# A two-helix minibinder on an isochorismatase-like protein

The surface covered by this binder was a largely nonpolar patch on an isochorismatase-like domain-containing protein from an Alphaproteobacteria bacterium. It was formed by helical segments rich in alanine and glycine, together with neighboring loops. All structures and effects described here came from computation, and none was measured in an experiment.

Target sequence: MYPDPQQGQKKGTGSMALNIDTRKTALLIMDCENDLVHPDGKIGSAMGYVAMIEKAGTLQHIRTVLDAARTAGLPVIYIKIALDRLKPEDFPKRGAFFLGLPGLAGAALQPGSWGAEIHNDIKPAPGEPVLGKAVVSAFARSELARHLAERGISDLILTGVATNMVVESTAREAVDRGYSVITVEDGVATFSDAVHQASLATLRMLGDVAPAGQVAAAIAG

Starting binder, 64 residues: SERERRKRELLSLLIRIIRAMIAGGFNYNPKKLLRFFDDIAKYAGMSPEDRKEMLEELRKEMEK

A model of the two together, with the target as the first chain:
Amino acid sequence: MYPDPQQGQKKGTGSMALNIDTRKTALLIMDCENDLVHPDGKIGSAMGYVAMIEKAGTLQHIRTVLDAARTAGLPVIYIKIALDRLKPEDFPKRGAFFLGLPGLAGAALQPGSWGAEIHNDIKPAPGEPVLGKAVVSAFARSELARHLAERGISDLILTGVATNMVVESTAREAVDRGYSVITVEDGVATFSDAVHQASLATLRMLGDVAPAGQVAAAIAG
Amino acid sequence: SERERRKRELLSLLIRIIRAMIAGGFNYNPKKLLRFFDDIAKYAGMSPEDRKEMLEELRKEMEK
């Protein structure tokens, strides 16, 4: 039996059309813990993520896509940093981030703390999996691939922080695994506009990049 | 001493993080970053005196 390569394709009105098959697409919301994205959190406000999130309305744009996904019955999967899944021998031994990771694990993102909770404005609903990961990619040492396979998912809508870290790493790994990706360009953020735009340029080579309003409209059909 | 060694090691690490953030173009908040680093040092068991000395050195690093 041959798959129809044009399945799910729709024409736009003179601009690039965004086609989403809601039966084969999942929304990923990545690393949106309060310590990373909330102004009262310990990491994001210190390192510049919250400044971009507030300026760009990132959480509101994620919420727009989330609401559309829930209305259409499109699976929503949350990824969070779960530092307690990282064994000492698994810590990378280079790079300032990974060398600082033991101290970070003691001071922030503590299991059970408010800092480790997903931001209230986009919090999970019952039946929406929340998966821990220990390193950069959402696929790395996590249950994500299993959850996607169980649901017959072939396409991923990517949101979260940081654009150039979990978002880009996940997009790169997803395409290597055979997924098609859509990045919500105003539903991702990082620590500077220049780094954000450089990462989006890479992401446009790997898949579609579109604003939350366009993605939400495509979900709705 | 063991206390002095641990203090120097943490200071060296945090300076390296600051330098990586500057090189990476982070739009960081200096006051909040120092508060976060203080939390790291507190969790590591550093005395208030040692943390104060460390934070002064980190502030100087960010002002370069």
């Amino acid at each position: 039996m041959y798959p129809d390569p044009q399945q799910g394709q729709k024409k736009g009105t003179g601009s690039m059309a965004l086609n989403i098959d809601t039966r084969k697409t999942a929304l990923l919301i990545m690393d949106c813990e309060n310590d990373l994205v909330h102004p009262d959190g310990k990491i994001g406000s210190a390192m510049g993520y919250v400044a971009m999130i507030e300026k760009a309305g990132t959480l509101q744009h994620i919420r727009t896509v989330l609401d559309a996904a829930r209305t259409a019955g499109l699976p929503v999967i949350y990824i969070k940093i779960a530092l307690d899944r990282l064994k000492p021998e698994d810590f990378p031994k280079r790079g300032a981030f990974f060398l600082g990771l033991p101290g970070l694990a003691g001071a922030a993102l503590q299991p059970g703390s408010w800092g480790a909770e997903i931001h209230n404005d986009i919090k999970p609903a019952p039946g929406e999996p929340v998966l821990g990961k220990a390193v950069v990619s959402a696929f790395a040492r996590s249950e994500l691939a299993r959850h996607l396979a169980e649901r017959g998912i072939s396409d991923l809508i990517l949101t979260g922080v940081a654009t150039n870290m979990v978002v880009e790493s996940t997009a790169r790994e997803a395409v290597d695994r055979g997924y098609s990706v859509i990045t919500v360009e105003d539903g991702v953020a990082t620590f500077s506009d220049a780094v954000h735009q450089a990462s989006l340029a890479t992401l446009r080579m790997l898949g579609d990049v579109a604003p939350a309003g366009q993605v939400a409209a495509a979900i709705a059909g | 001493s063991e206390r002095e060694r641990r203090k120097r090691e943490l200071l060296s690490l945090l300076i390296r993080i600051i330098r990586a953030m500057i090189a990476g173009g982070f739009n960081y908040n200096p006051k909040k970053l120092l508060r976060f680093f203080d939390d790291i040092a507190k969790y590591a068991g550093m005395s208030p005196e040692d943390r104060k000395e460390m934070l002064e050195e980190l502030r100087k690093e960010m002002e370069k």

One side of the patch presented the target's Lys42, Ile43, Ala46 and Met47, and the other ran from Ala96 to Ala107, with Phe191 on a separate loop. The binder met it with two helices and the loop between them. Each variant was made from, and compared with, the best design up to that point, called the working design.

## F36L

The binder's Phe36, in the second helix, lay against the target's Lys42, Ile43, Leu104, Ala107 and Ala108. When F36L was evaluated for its effect on binding, the prediction was favorable, and it was carried forward.

Leu36 rested on Leu104 alone in this model, while the binder's Ile40 gained contact with that same residue. The smaller side chain may have let the helix settle more comfortably, despite touching less of the target itself.

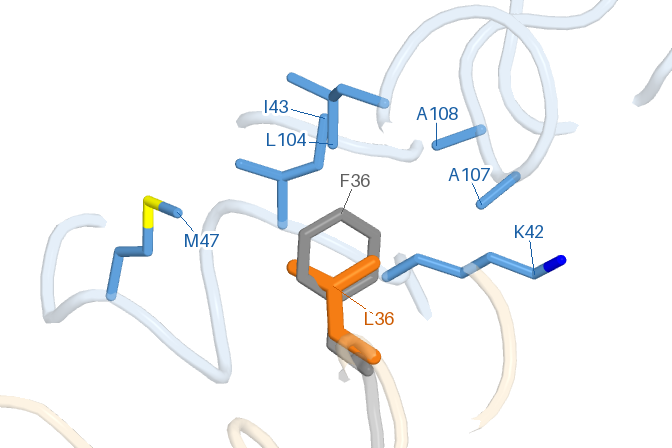
F36L near the target's Lys42, Ile43, Leu104 and Ala107, with the old side chain gray, the new one orange and target residues blue. Dashes in these pictures mark polar contacts in a single prediction; the text goes by what most predictions agree on, which may be fewer bonds.

## L33F and D39S

In the second helix, the binder's Leu33 covered the target's Ala46 and Met47, and Asp39 formed a salt bridge with the target's Lys42. In predicted binding, L33F with D39S was far inferior to the working design and was dropped.

Phe33 kept the same partners, but Ser39 only grazed Ala107, and the binder's Ile40 lost Leu104. The missing charge pair, crowding by the ring, or both could have been responsible.

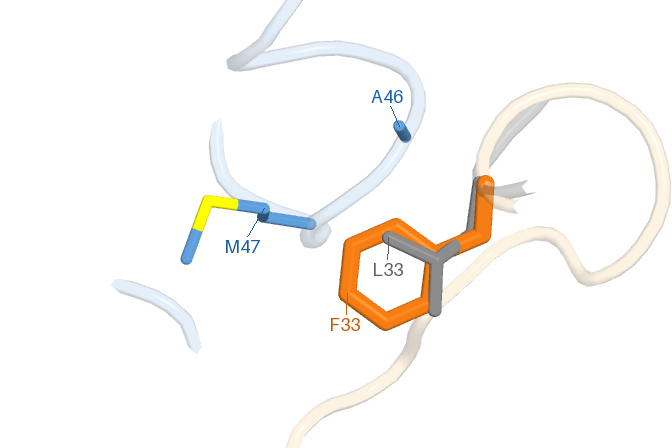
L33F beside the target's Ala46 and Met47.

## R16Y and F26Y

The binder's Arg16, in the first helix, brushed the target's Gly95, Ala96 and Leu99, while Phe26 in the loop lay on Met47 and Phe191. R16Y with F26Y was expected to leave the complex about as strong as before, and neither was kept.

Tyr16 settled against Ala96 and Leu99, and Tyr26 retained the partners of phenylalanine. The added hydroxyl seemed to be tolerated, and the fuller contact at position 16 brought no evident gain.

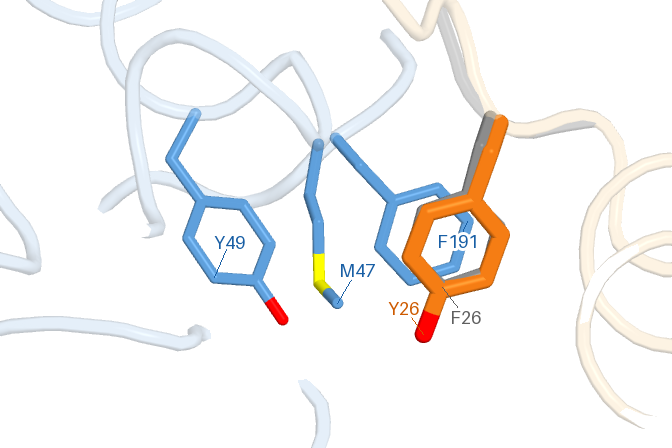
F26Y among the target's Met47, Tyr49 and Phe191.

## I40V

The binder's Ile40, in the second helix, rested on the target's Gly103 and Leu104. Introducing I40V gave steady predicted binding, so the working design stood.

Val40 touched only Gly103. Valine is also branched and nonpolar but has one carbon fewer, and that carbon appeared dispensable.

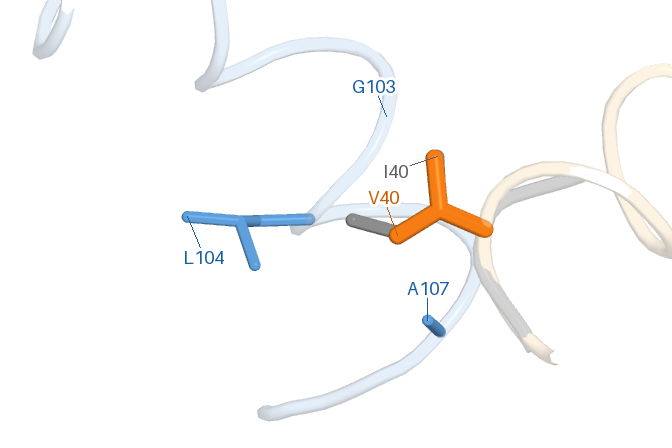
I40V facing the target's Gly103, Leu104 and Ala107.

## L13I and I40V

The binder's Leu13, in the first helix, met the target's Leu99 and Gly100, and Ile40 still lay on Gly103 and Leu104. The variant combining L13I and I40V was predicted to bind more avidly, and it became the working design.

Ile13 contacted only Leu99, and Val40 now reached both Gly103 and Leu104. Since I40V alone had been neutral, the comparison pointed to L13I, at least alongside valine. Branching nearer the backbone may have improved the fit, although the contacts did not show how.

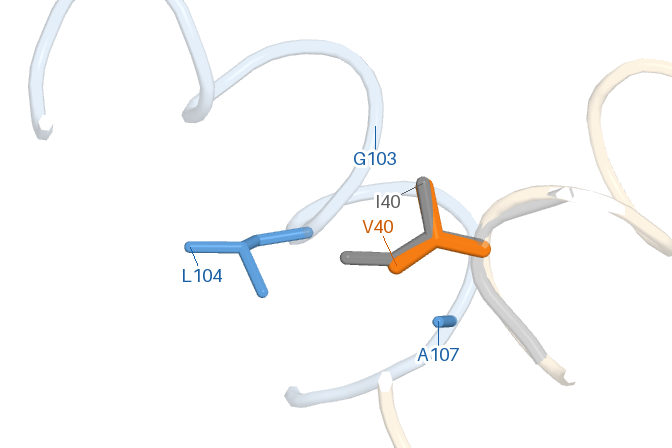
I40V with the target's Gly103, Leu104 and Ala107.

## R16L

The binder's Arg16 now leaned on the target's Leu99. R16L was assessed for its effect on binding, and the computed verdict was neutral, so arginine stayed.

Leu16 lay on Ala96 instead. Arginine's long carbon stem can itself cover nonpolar surface, so one modest contact had probably been traded for another.

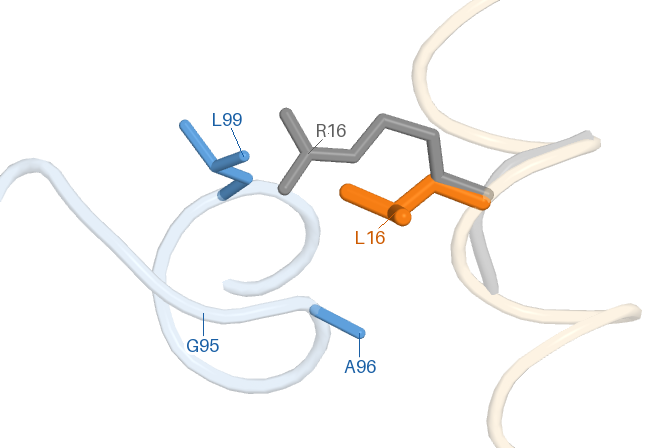
R16L near the target's Gly95, Ala96 and Leu99.

## R16L, Y28F and Y43W

The binder's Arg16 touched the target's Leu99, Tyr28 in the loop touched Met47, and Tyr43 in the second helix touched Gly106. For binding, R16L, Y28F and Y43W together presumably left the variant on par with the working design, which was retained.

Leu16 moved to Ala96, Phe28 stayed on Met47, and Trp43 spread across Pro102, Gly103 and Gly106. The binder's Asn27 lost its backbone hydrogen bond to the target's Phe191. The effects may have canceled, or all may have been small.

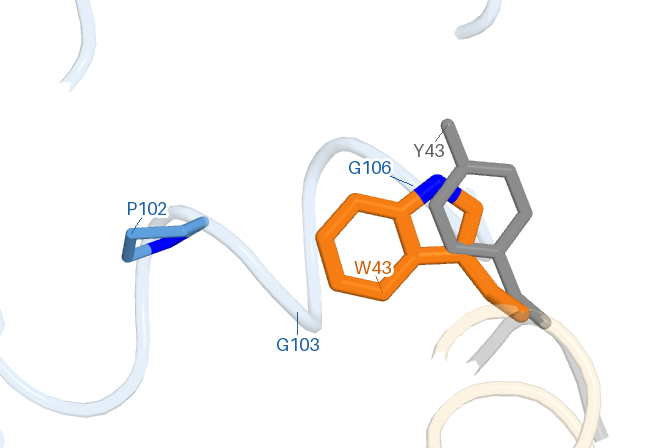
Y43W over the target's Pro102, Gly103 and Gly106.

## N29D and A44E

The binder's Asn29, in the loop, made a backbone-to-backbone hydrogen bond with the target's Ala46, whereas Ala44 in the second helix had no lasting contact. N29D with A44E was expected to leave the strength of the complex essentially unchanged, and the pair was set aside.

Asp29 preserved the bond, plausibly because it involved no side-chain atoms. Glu44 only skimmed Gly103, which offered no charge to pair with.

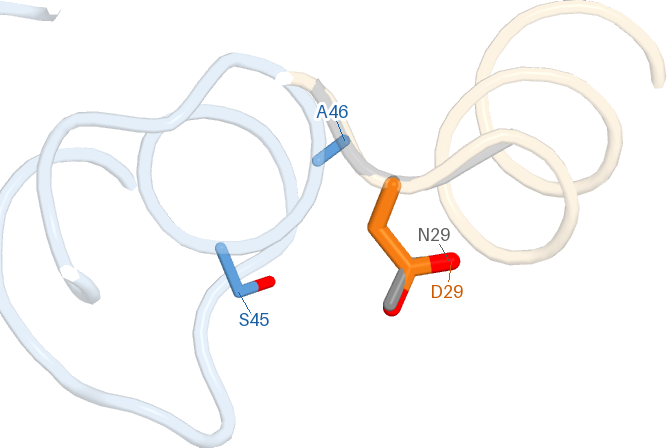
N29D beside the target's Ser45 and Ala46.

## R16L, I17R and F26Y

The binder's Arg16 contacted the target's Leu99, its first-helix neighbor Ile17 contacted Ala96, and Phe26 contacted Met47 and Phe191. With R16L, I17R and F26Y introduced, modelled binding held steady, and none was adopted.

Leu16 rested on Ala96, Tyr26 kept the existing partners, and Arg17 stretched over Met47, Ala96 and Phe97. Its longer reach may have been offset by the cost of placing a charge among nonpolar groups.

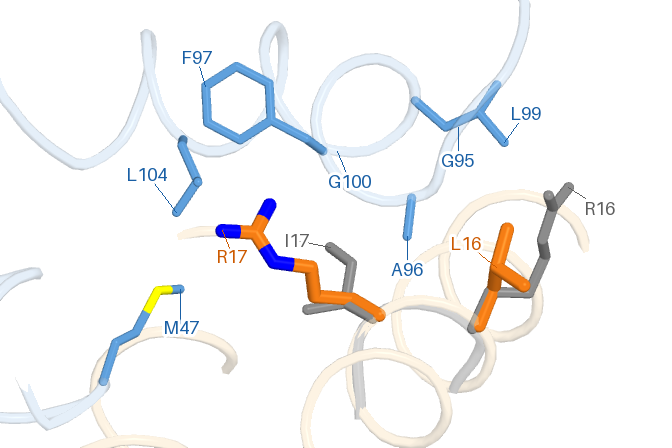
I17R and R16L near the target's Met47, Ala96, Phe97 and Leu99.

## L36K, V40M and Y43A

Along the binder's second helix, Leu36 now touched the target's Lys42, Ile43 and Leu104, Val40 touched Gly103 and Leu104, and Tyr43 touched Gly106. The variant carrying L36K, V40M and Y43A was predicted to bind far less avidly and was discarded.

No reliable bound arrangement emerged, so new contacts could not be assigned. Lysine would have brought a positive charge to a nonpolar site beside the target's Lys42, methionine added length, and alanine removed a ring. Any of these could have disrupted the fit.

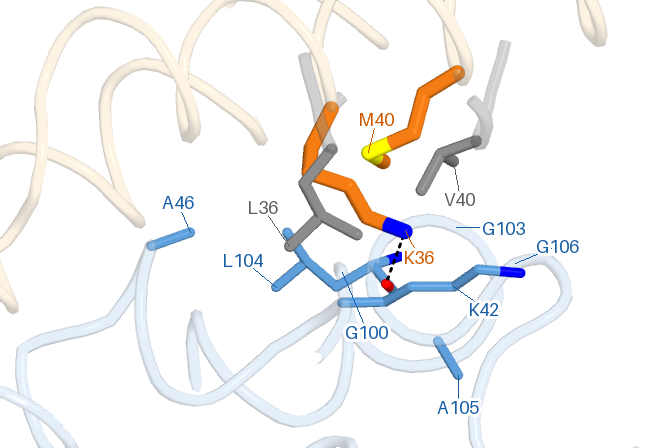
L36K and V40M with the target's Lys42, Ala46, Gly103 and Leu104.

## R16L, K32H and V40L

The binder's Arg16 lay on the target's Leu99, Lys32 in the second helix on Ser45 and Ala46, and Val40 on Gly103 and Leu104. R16L, K32H and V40L were evaluated together, and the binding prediction was unfavorable, so they went no further.

Leu16 shifted to Ala96, His32 added a hydrogen bond to Ser45, and Leu40 extended to Ala107, but the binder's Leu36 lost Ile43. As R16L alone had been neutral, suspicion fell on the other replacements, which may have nudged the helix out of place.

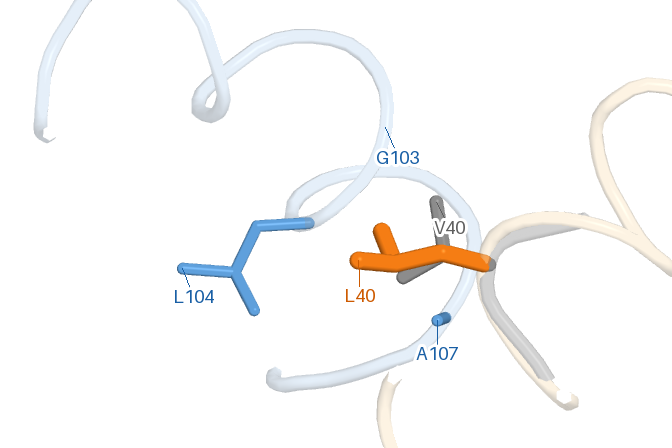
V40L against the target's Gly103, Leu104 and Ala107.

## Y43W

The binder's Tyr43 rested on the target's Gly106. In expected binding, Y43W by itself was on a level with the working design, and tyrosine remained.

Trp43 again covered Pro102, Gly103 and Gly106. Glycines leave the backbone open to a flat ring, but this shallow site apparently gave little reward for a larger one.

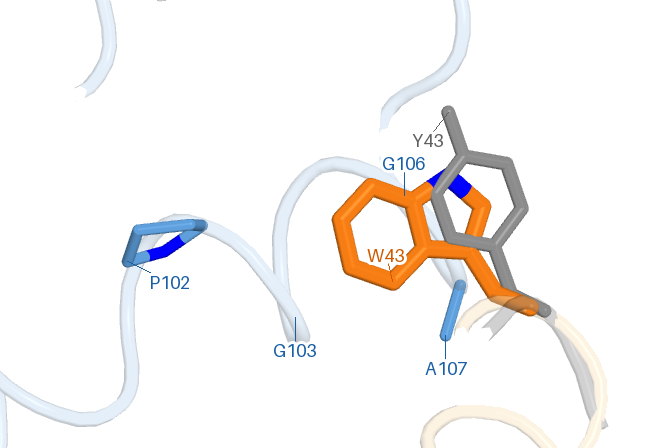
Y43W alongside the target's Pro102, Gly103, Gly106 and Ala107.

## F26L, N27V and V40A

The binder's Phe26 lay on the target's Met47 and Phe191, Asn27 shared a backbone hydrogen bond with Phe191, and Val40 met Gly103 and Leu104. F26L, N27V and V40A were expected to weaken the complex greatly and were not retained.

Leu26 kept both partners, the backbone of Val27 bonded to Gly48 instead, and Ala40 reached only Gly103. Smaller side chains at positions 26 and 40 may have loosened the packing, and the loop may have shifted, but these effects could not be separated.

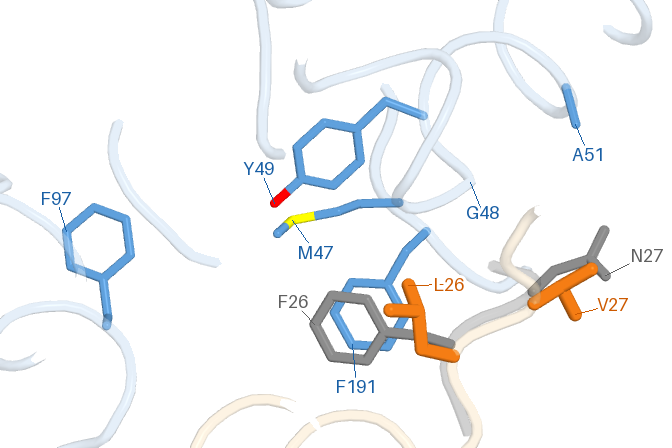
F26L and N27V near the target's Met47, Gly48, Phe97 and Phe191.

## S1G

Ser1, at the binder's amino terminus, had no persistent contact with the target. Introducing S1G left predicted binding much the same, and it was not taken up.

Gly1 also stayed clear of the target, which probably explained the indifference.

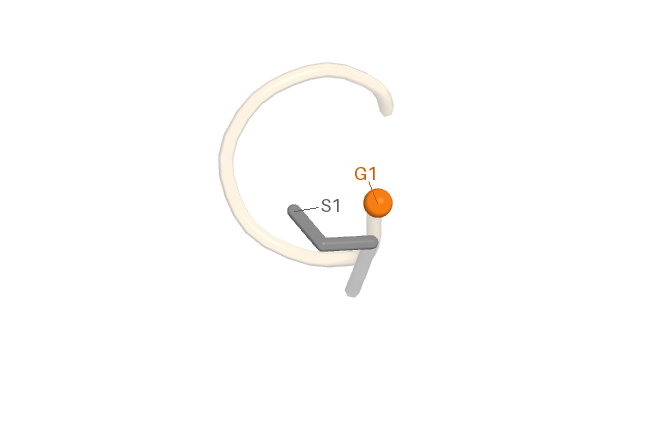
S1G, with no target residue close enough to be drawn.

## R3Y, G24E and Y43W

In the binder's first helix, Arg3 had no stable contact and Gly24 lightly touched the target's Phe191 and Val195, while Tyr43 lay on Gly106. The variant with R3Y, G24E and Y43W was predicted to bind more avidly, and it became the working design.

Tyr3 stayed off the target, Glu24 lay against Phe191, and Trp43 covered Pro102, Gly103 and Gly106. The binder's Ala20 gained contact with Phe97 and its Phe26 with Tyr49, although Asn27 lost its backbone bond to Phe191. Glutamate could have stabilized the helix and laid its carbon stem on the ring of Phe191. However, G24E and R3Y were never tested alone, and Y43W alone had been neutral, so the gain belonged to the combination.

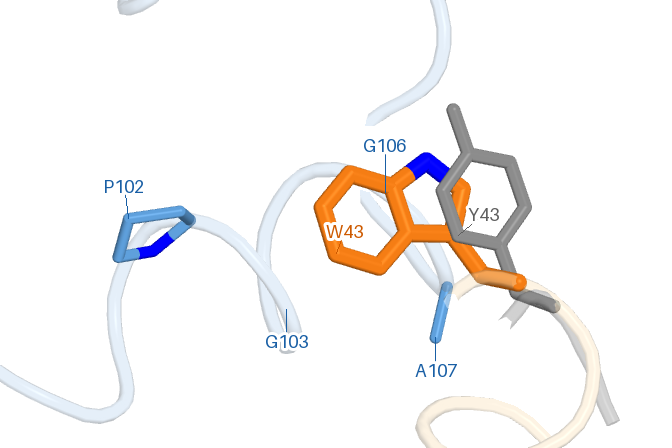
Y43W above the target's Pro102, Gly103, Gly106 and Ala107.

## What the target asked of a binder

The best design carried R3Y, L13I, G24E, F36L, I40V and Y43W. It was predicted to bind far better than the starting binder, and its interface was modelled with confidence.

Final sequence: SEYERRKRELLSILIRIIRAMIAEGFNYNPKKLLRLFDDVAKWAGMSPEDRKEMLEELRKEMEK

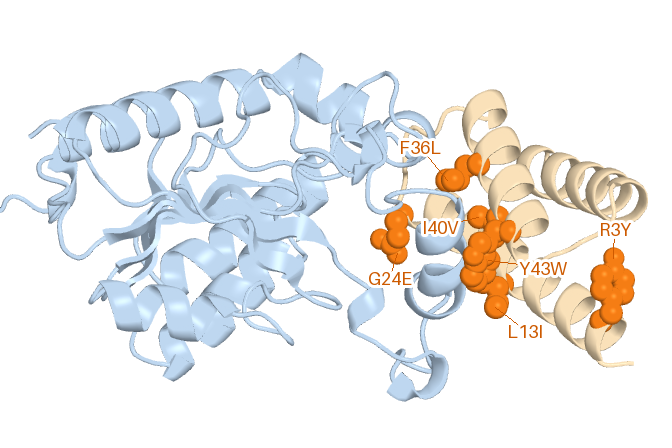
The whole final complex, with the target pale blue, the binder pale orange and side chains that differ from the start as orange spheres.

The predictions favored a nonpolar face with side chains of moderate size. On the binder's second helix, this meant leucine at 36 against the target's Ile43 and Leu104, valine or isoleucine at 40 over Gly103 and Leu104, and Leu33 on Ala46 and Met47. Either tyrosine or tryptophan suited position 43, over Gly106. On the first helix, Ile13 was preferred against Leu99, while Ile17, Ala20 and Met21 covered Phe97 and Glu24 met Phe191.

In the binder's loop, the favored designs kept aromatic rings at 26 and 28 on the target's Met47, and a backbone hydrogen bond from position 29 to Ala46. They also retained Asp39 paired with the target's Lys42, and Lys32, which in the final model bonded to the backbone of Pro39. Binder position 16 accepted varied side chains.

The predictions argued against combinations that put a charge at binder position 36, enlarged 33 while removing the salt bridge, paired histidine at 32 with leucine at 40, or shrank 26 and 40 while altering 27. Broader contact alone was a poor guide, and the fit of the whole binding face appeared to matter more.